# Fitting an antibody Fv to a Variovorax NUDIX hydrolase

The target is a NUDIX hydrolase from Variovorax, possibly a single domain of it: MSISDDTWPFSDAPNVACFTVRSIMNEAAPILLVFHDEDDGAWQMLPGGGADASEAMIVGLKQLVQLDETLVELANLPLGWFARREDKNSPWISRPRAEFPAD

The starting binder pairs a heavy and a light variable domain: VH: QVQLVQSGAEVKKPGSSVKVSCKASGGYDFVLGISWVRQAPGQGLEYLGYIAFVLGTVRYNQKFKGRVTITADKSTSTAYMELSSLRSEDTAVYYCARGTGGLSERSGFSYWGQGTMVTVSS VL: DVVMTQSPLSLPVTLGQPASISCRSSQSLEDSKGKTYLYWFQQRPGQSPRRLIYKASNRASGVPDRFSGSGSGTDFTLKISRVEAEDVGVYYCMQSLDYPLTFGQGTKLEIK

Modelled complex:
């Protein structure tokens, strides 16, 4: 299914800023962990093994959705929630941020 | 769970400088920004400034312009606040704080450090 | 700077009774998308501040449901439906719409 302005499922604009990492954008690492941040409404799209700010990129939400269309399943992910999956073929599991496991 | 661990208490003479560190750990998300807030004994909270780690941008409360320097080391997830030309009225507990995500200085301060007491006395 | 004014500054309360703290801002705290940048913090004696309420009315994770926030525009209220001994401390409102971020003076809640 192609994603266009007419079928855009997020309440956020397609160009809203999202944090991700170079390995996702440049090296095809799968997106395995998503945060929808309660404080500013930003999204983080992460590979799941931890995040290093030195590898961070800022991209538009539409760019990430075009990279991985399963992200449309998270269009209603509430502020202050995260979604996680074991691999790119696994379903997304969503929970409040307070339930995120400790290190 | 996110932790913000600050450097220990300091006693300083007027006219000197102090540098407080704040190391963030324990999360799988980015430490994208850190804010600094102080509280003089028996007083309220006062905002000092903010650093965005990814962009490297820093914003200061104008009240402290020229005396406060805020920096960060992205590889260690550590922010620093340096206050120069110390005066007795700079005696306070200095806190670091962050929100979730940290794109904006409009952080809700979800996480606070334990505070660093800085005492300025002659 | 946006001025944040709290009342009362001192609030003695009997255990089990309700408490109400007012915060007024010198300008609207609502952005163009309708989001309100008003926060409430609790500081227990000897501790760091703790966030209670974000975006005027949302309880932070782990905050008991006896705490509630309300208000819009320039007028905001924090309510504690039934005060407990652990609620002793100073309560601050904060705005994060305009730079620099500013706090109210604080309201000291004490048990009578």
């Amino acid at each position: 299914m192609s994603i266009s302005d007419d079928t855009w499922p997020f309440s956020d604009a397609p160009n809203v800023a999202c944090f991700t990492v170079r390995s996702i954008m440049n090296e095809a690492a799968p997106i395995l962990l998503v945060f929808h941040d309660e404080d500013d409404g930003a999204w983080q799209m992460l590979p799941g093994g931890g995040a290093d700010a030195s590898e961070a990129m800022i991209v538009g939400l539409k760019q990430l959705v075009q990279l991985d269309e399963t992200l449309v399943e998270l269009a209603n992910l509430p502020l202050g929630w995260f979604a996680r999956r074991e691999d790119k073929n696994s379903p997304w599991i969503s929970r409040p941020r307070a339930e995120f496991p400790a290190d | 769970q996110v932790q913000l661990v600050q450097s220990g208490a300091e006693v300083k003479k007027p006219g000197s400088s102090v540098k407080v560190s704040c190391k963030a750990s324990g999360g799988y998300d980015f430490v994208l920004g850190i804010s600094w807030v102080r509280q003089a004994p028996g007083q309220g909270l006062e905002y000092l400034g903010y650093i965005a780690f990814v962009l490297g941008t820093v914003r200061y409360n104008q009240k402290f312009k020229g005396r406060v320097t805020i920096t960060a080391d992205k590889s260690t997830s550590t922010a620093y606040m340096e206050l120069s030309s110390l005066r007795s009225e700079d005696t306070a507990v200095y806190y670091c704080a962050r929100g979730t995500g940290g794109l904006s200085e409009r952080s809700g301060f979800s996480y606070w450090g334990q505070g660093t007491m800085v005492t300025v006395s002659s | 700077d946006v001025v944040m004014t709290q009342s009362p500054l001192s609030l003695p309360v009997t255990l089990g009774q309700p408490a109400s703290i007012s915060c007024r801002s010198s300008q609207s705290l609502e952005d163009s998308k309708g989001k309100t940048y008003l926060y409430w913090f609790q500081q227990r004696p000897g501790q760091s501040p703790r966030r209670l309420i974000y975006k005027a009315s949302n309880r932070a994770s782990g905050v008991p449901d006896r705490f509630s926030g309300s208000g819009s525009g320039t007028d905001f209220t924090l309510k504690i439906s039934r005060v407990e001994a652990e609620d002793v401390g100073v309560y601050y409102c904060m705005q994060s719409l305009d730079y620099p971020l500013t706090f109210g003076q604080g309201t000291k809640l004490e048990i009578k």

The target site combines nonpolar strand residues (F19, V21, L33, F35, L46, A56 and I58) with an acidic run from D37 to D40. Target Q44 and R97 offer further polar partners.

Binder residues are marked heavy or light, and numbering is sequential along each chain. Every structure and outcome here comes from computation, with nothing measured. The starting design, which has no reliable pose on the target, is the current lead until another improves on it.

## 1. Heavy G99->Y

The heavy G99->Y variant is predicted to lose affinity. The edit puts a large ring on a flexible position at the base of CDR-H3, but neither design docks reliably enough for contacts to explain the loss.

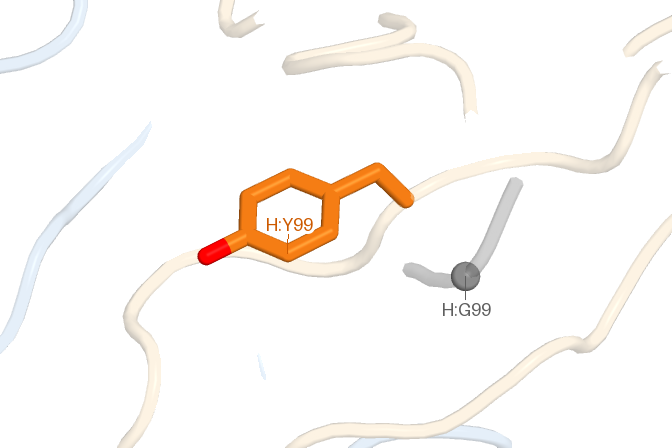
Heavy G99->Y, with the old binder overlaid on the new pose, the old side chain gray and the new orange; target residues, blue in close-ups, are too distant to appear. The close-ups each come from a single predicted structure, whose polar contacts are dashed; the text follows the consensus of the predictions, so the two can differ.

## 2. Heavy F30->K and V54->L

Changing heavy F30->K and V54->L seems to hurt predicted binding. CDR-H1 trades a ring for a positive charge, and CDR-H2 gains a little bulk. The pose remains uncertain, and neither edit can be singled out.

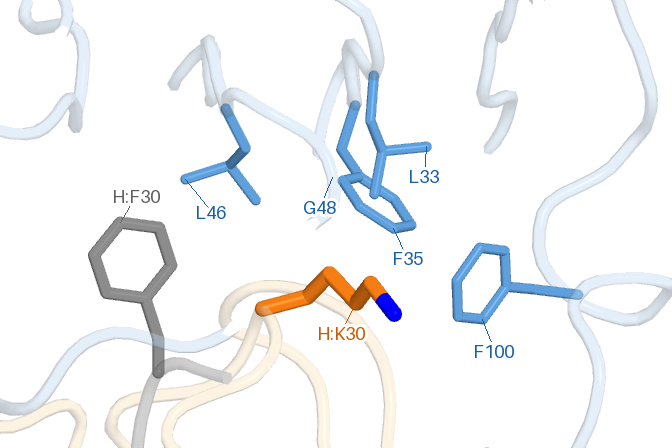
Heavy F30->K near target L33, F35, L46 and F100, with the old binder overlaid on the new pose.

## 3. Light Y54->A

The light Y54->A variant is expected to engage the target about as strongly as the current lead. Removing this framework ring leaves the docking unresolved, and the tyrosine is retained.

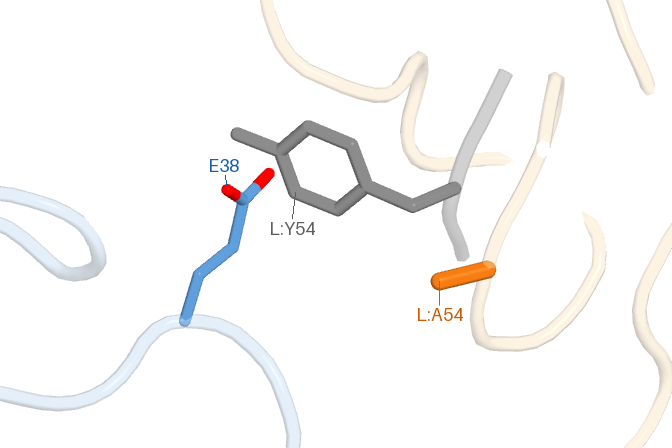
Light Y54->A beside target E38.

## 4. Heavy G99->Y and light K55->N

With heavy G99->Y and light K55->N, modelled engagement is reduced. Removing a positive charge from CDR-L2 does not rescue the CDR-H3 tyrosine, and no dependable pose emerges to show why.

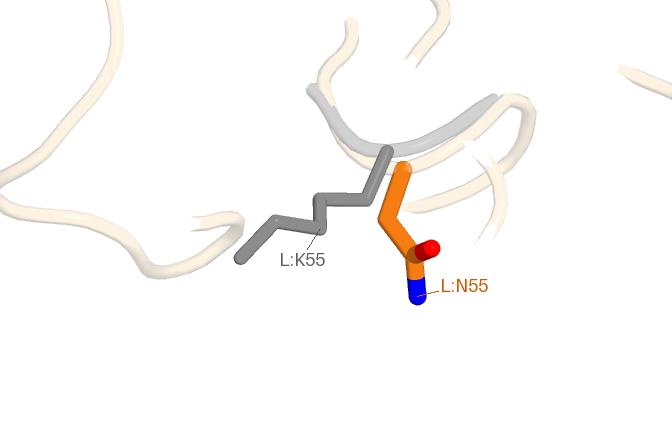
Light K55->N, with the old binder overlaid on the new pose and no target residue in range.

## 5. Heavy Y28->F, G99->S and G108->E

The variant with heavy Y28->F, G99->S and G108->E loses predicted affinity. CDR-H1 sheds a hydroxyl, while two CDR-H3 glycines acquire side chains. All three designs replacing heavy G99 fare worse, so its flexibility may matter, though no settled pose supports that inference.

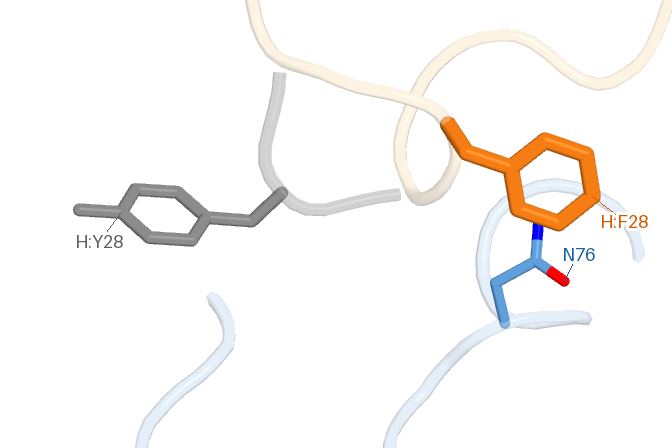
Heavy Y28->F near target N76, with the old binder overlaid on the new pose.

## 6. Heavy Y28->G and R98->Q, light Y39->L

Combining heavy Y28->G and R98->Q with light Y39->L appears to harm computed binding. CDR-H1 and CDR-L1 each lose a ring, and CDR-H3 loses a charge. There are no trustworthy contacts to interpret, and the starting design remains the current lead.

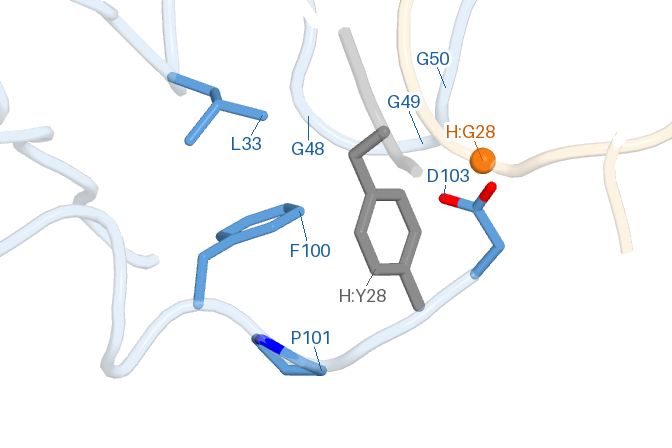
Heavy Y28->G near target L33, G49, F100 and D103.

## 7. Heavy L103->Y

The heavy L103->Y variant is predicted to engage the target more strongly than the current lead. A well-defined pose now appears, in which this CDR-H3 tyrosine rests against target F19 and hydrogen-bonds to the backbone of target A17. Its own backbone bonds to target D40.

Leucine offers nonpolar surface, but tyrosine adds a polar tip to a flat ring, a combination that plausibly fixes the loop in one place. The edit is carried forward.

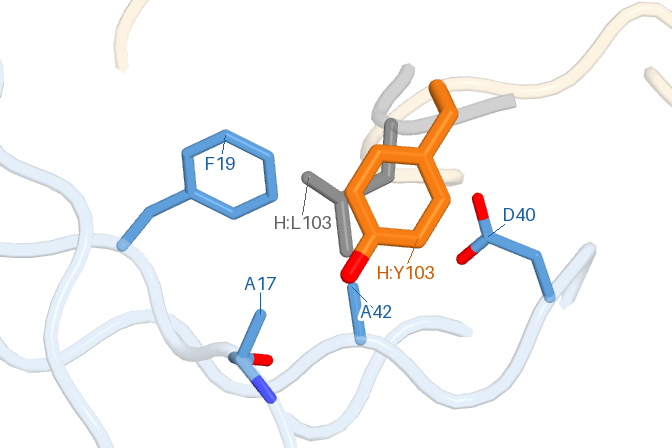
Heavy L103->Y among target A17, F19, D40 and A42.

## 8. Heavy G101->L, G102->M and R106->L

With heavy G101->L, G102->M and R106->L, predicted engagement falls sharply, and the defined pose is lost. In the current lead, heavy G101 grazes target D37, D39 and D40, the heavy G102 backbone bonds to target D40, and heavy R106 brushes target D39.

Three greasy side chains probably suit this acidic stretch poorly, and two may also crowd the backbone's approach. Their separate costs are unknown.

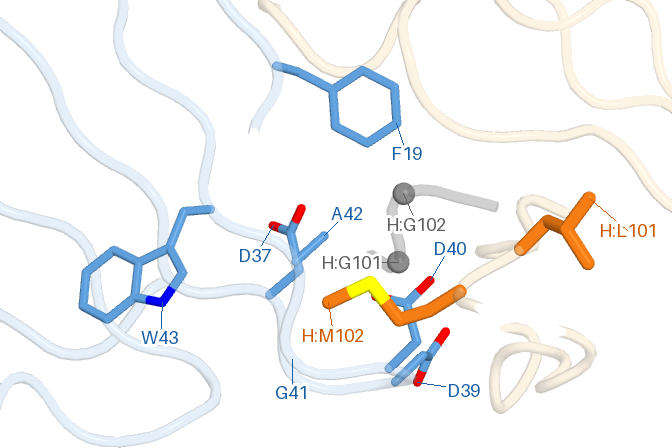
Heavy G101->L and G102->M, overlaid on the earlier pose near target F19, D37, D39 and D40.

## 9. Heavy F30->I

The heavy F30->I variant gains predicted affinity. The phenylalanine lies against target F19, V21, L46, A51 and A56. Isoleucine keeps the last three, adds target Q44 and A53, and makes a backbone hydrogen bond to that glutamine. The smaller, branched side chain may let CDR-H1 seat more snugly.

Elsewhere, heavy F53 and V54 reach target A53, and heavy S107 meets target D39. Heavy Y28 loses contact with target L33 and its backbone bond to target A51, while heavy G108 loses its bond to target D39. This design becomes the current lead.

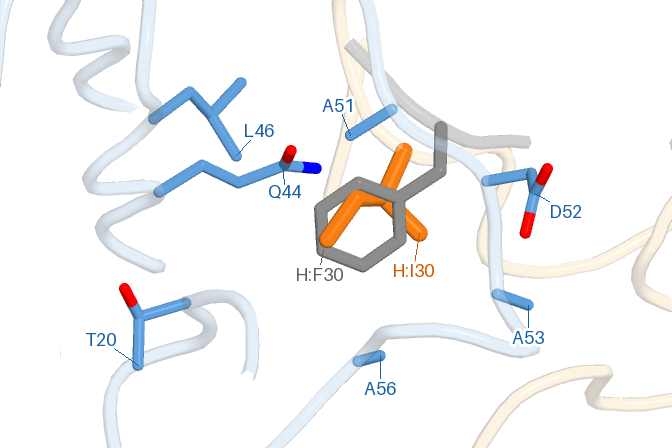
Heavy F30->I among target Q44, L46, A51, A53 and A56.

## 10. Heavy R98->L and G108->A, light S61->D

Changing heavy R98->L and G108->A along with light S61->D seems to hurt modelled binding badly. Heavy R98 sits near the like charge of target R97, so removing it might look attractive, yet the variant has no reliable pose.

In the current lead, heavy G108 only skims target D39, and light S61 only skims target A98. These contacts do not explain so large a loss; altered CDR-H3 shape is one possibility.

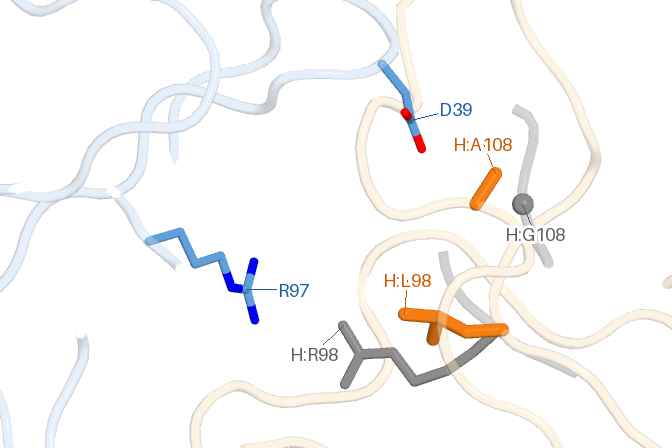
Heavy R98->L and G108->A, overlaid on the earlier pose beside target D39 and R97.

## 11. Heavy I30->H and G108->S

The variant with heavy I30->H and G108->S is expected to engage far less strongly than the current lead. Histidine keeps the backbone bond to target Q44 and touches target V21 and L46, but gives up packing against target Q44, A51, A53 and A56. Heavy V54 also leaves target A53 and A56, and heavy Y28 loses its bond to target D103.

The serine bonds to target D39 through both backbone and side chain, while heavy L55 reaches target I58 and light S61 reaches target A98. These gains do not compensate. A polar ring on a largely nonpolar patch is a likely liability, although the two edits are not separated.

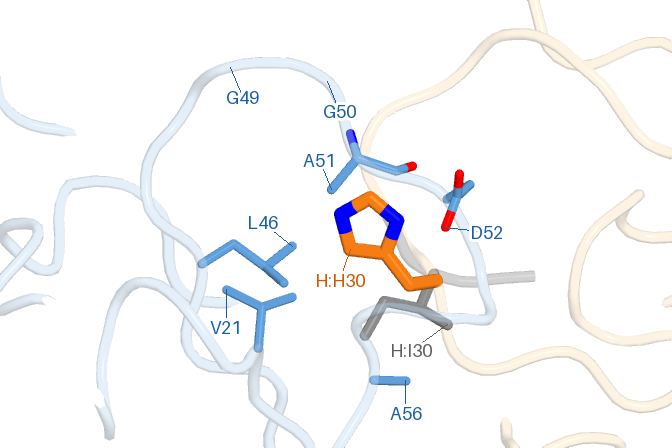
Heavy I30->H among target V21, L46, A51 and A56.

## 12. Heavy G101->D

With heavy G101->D, computed engagement is reduced. The glycine's backbone hydrogen bond to target D37 gives way to an aspartate pressed against that same acidic residue. Charge repulsion and the lost bond probably both contribute, and heavy I30 also slips off target A51.

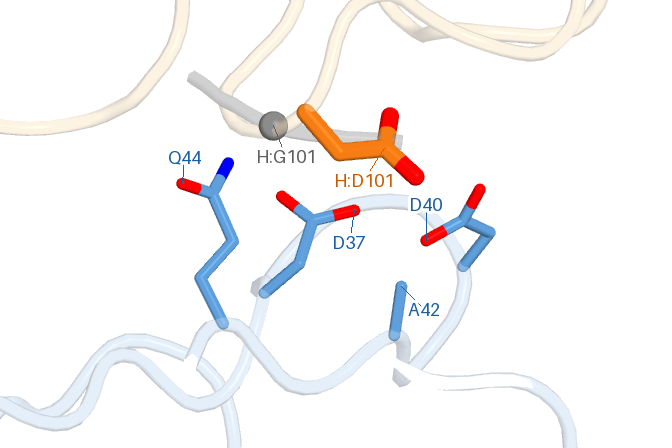
Heavy G101->D near target D37, D40, A42 and Q44.

## 13. Heavy Y28->G and L55->F

The variant with heavy Y28->G and L55->F makes a large gain in predicted affinity. In CDR-H2, phenylalanine packs against target I58, which leucine hardly reaches. In CDR-H1, glycine surrenders the tyrosine's packing with target G49 and F100 and its bond to target D103, and merely grazes target L33, F35, L46 and F100. Heavy V54 loses its packing with target F19, A53 and A56.

Better cover of target I58, a freer CDR-H1, or both may outweigh those losses. Both edits join the current lead.

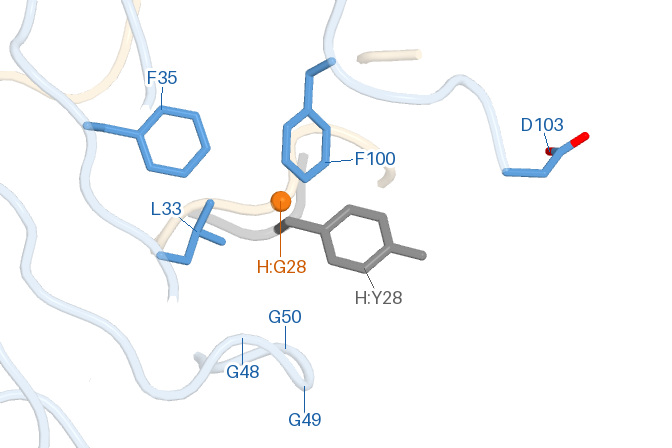
Heavy Y28->G near target L33, F35, G49, F100 and D103.

## 14. Heavy D29->S and light E30->L

Changing heavy D29->S and light E30->L appears to weaken predicted binding. Serine still rests on target F35, but the aspartate's salt bridge to target R97 becomes a hydrogen bond, and heavy I30 loses target A56. Light position 30 has no steady contact in either form, which makes the heavy edit the likelier cause.

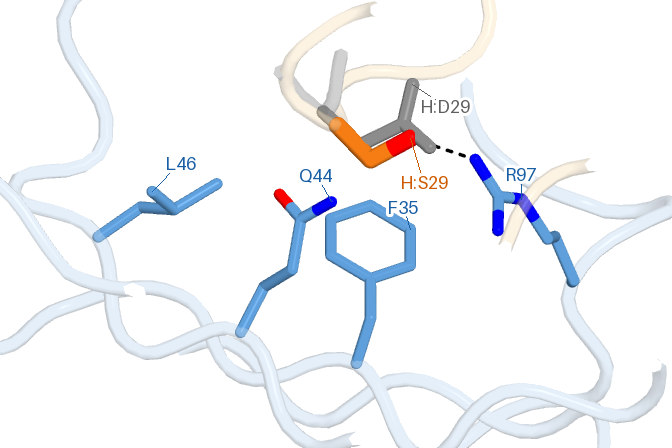
Heavy D29->S beside target F35, Q44, L46 and R97.

## 15. Heavy D29->S and F53->L

The variant with heavy D29->S and F53->L is modelled as engaging far less strongly than the current lead. The salt bridge to target R97 again becomes a hydrogen bond. The smaller leucine scarcely reaches target A53, where the ring packs, although heavy V54 regains target A56. Weakening two neighbouring loops' contacts together may account for the steep drop.

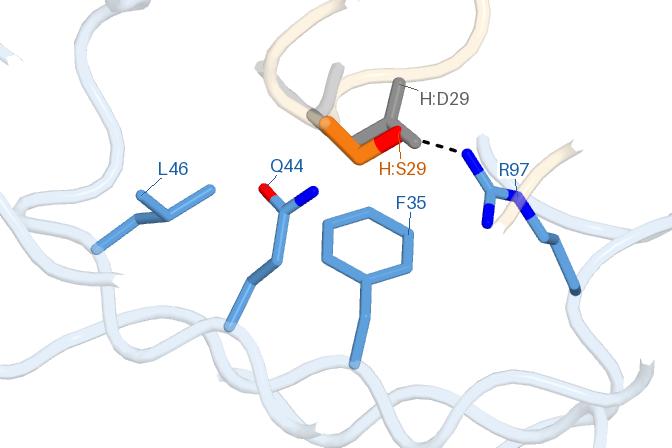
Heavy D29->S with target F35, Q44, L46 and R97 around it.

## 16. Heavy V31->E and S107->N

With heavy V31->E and S107->N, expected engagement is greatly reduced. Heavy position 31 only brushes target A53 in either form, while asparagine loses most of the serine's contact with target D39. The pose shifts, taking heavy I30 off target A51 and D52 and breaking the bond from heavy T100 to target D37.

An added negative charge against an acidic target, or extra bulk in CDR-H3, could be responsible.

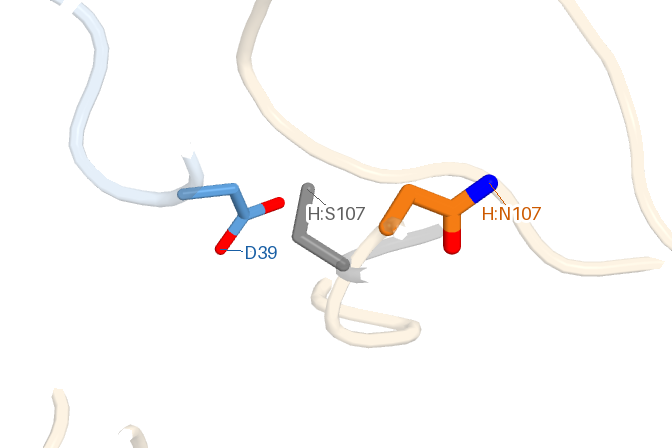
Heavy S107->N beside target D39.

## 17. Heavy D29->S

The heavy D29->S variant is predicted to lose affinity. Contact with target F35 survives, but a hydrogen bond again replaces the salt bridge to target R97. Heavy I30 loses target A56, and heavy G102 loses its backbone bond to target D37.

This design isolates the edit and shows it to be costly by itself. All three designs containing it are consistent with target R97 preferring a charged partner.

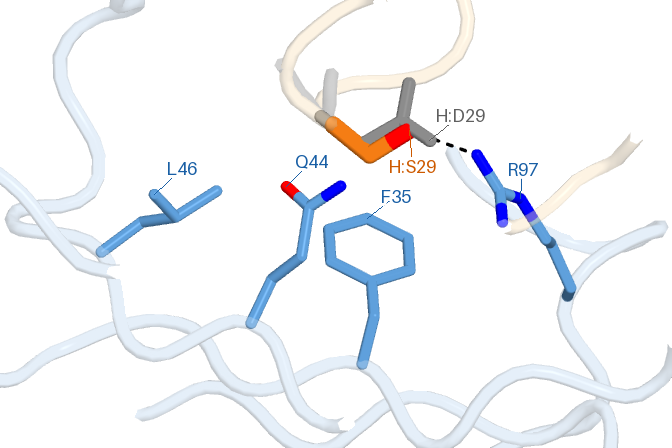
Heavy D29->S near target F35, Q44, L46 and R97.

## 18. Heavy F53->L and T100->S, light E30->L

Combining heavy F53->L and T100->S with light E30->L seems to help predicted binding. Serine keeps the threonine's hydrogen bond to target D37 and backbone bond to target R97, but drops the bond to target D39. Heavy L53 only grazes target A53, and light L30 makes no lasting contact.

These contacts do not explain the gain, though an unbranched serine might ease the fit of CDR-H3. The other two edits also occur in losing designs, both containing heavy D29->S, so credit cannot be assigned. All three edits are kept.

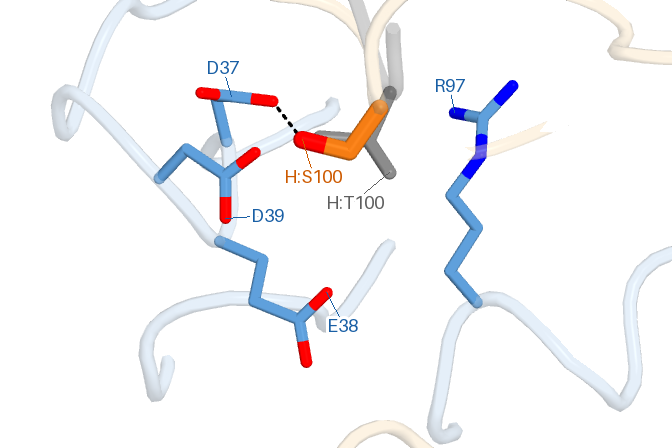
Heavy T100->S among target D37, E38, D39 and R97.

## What this target wants from a binder

Design 18 is the best overall, with a confident pose and far better predicted binding than the start. It carries heavy Y28->G, F30->I, F53->L, L55->F, T100->S and L103->Y, plus light E30->L.

Its sequence is: VH: QVQLVQSGAEVKKPGSSVKVSCKASGGGDIVLGISWVRQAPGQGLEYLGYIALVFGTVRYNQKFKGRVTITADKSTSTAYMELSSLRSEDTAVYYCARGSGGYSERSGFSYWGQGTMVTVSS VL: DVVMTQSPLSLPVTLGQPASISCRSSQSLLDSKGKTYLYWFQQRPGQSPRRLIYKASNRASGVPDRFSGSGSGTDFTLKISRVEAEDVGVYYCMQSLDYPLTFGQGTKLEIK

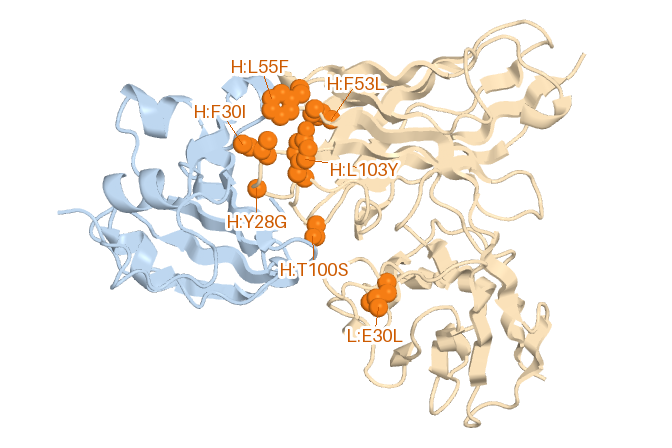
The whole final complex, with the target pale blue, the binder pale orange and side chains that differ from the start as orange spheres.

On the nonpolar face, the predictions favor well-fitted hydrophobic side chains. Branched heavy I30 covers target L46, A51, A53 and A56. Aromatic heavy Y103 meets target F19, supported by heavy L32 and V54. Heavy F55 covers target I58 and is favored together with glycine at heavy 28.

Along the acidic run, they favor small CDR-H3 residues that let the backbone approach. Heavy S100, G101 and G102 hydrogen-bond to target D37, and the backbones of heavy Y103 and S104 bond to target D40. Complementary charges complete the interface, with heavy D29 pairing with target R97 and light R51 with target E38 and D39.

The predictions argue against replacing heavy D29 with neutral serine or placing an acid at heavy 101. Less certainly, since the evidence comes from combined edits, they also disfavor polar residues at heavy 30 and added bulk on the CDR-H3 glycines facing the acidic run.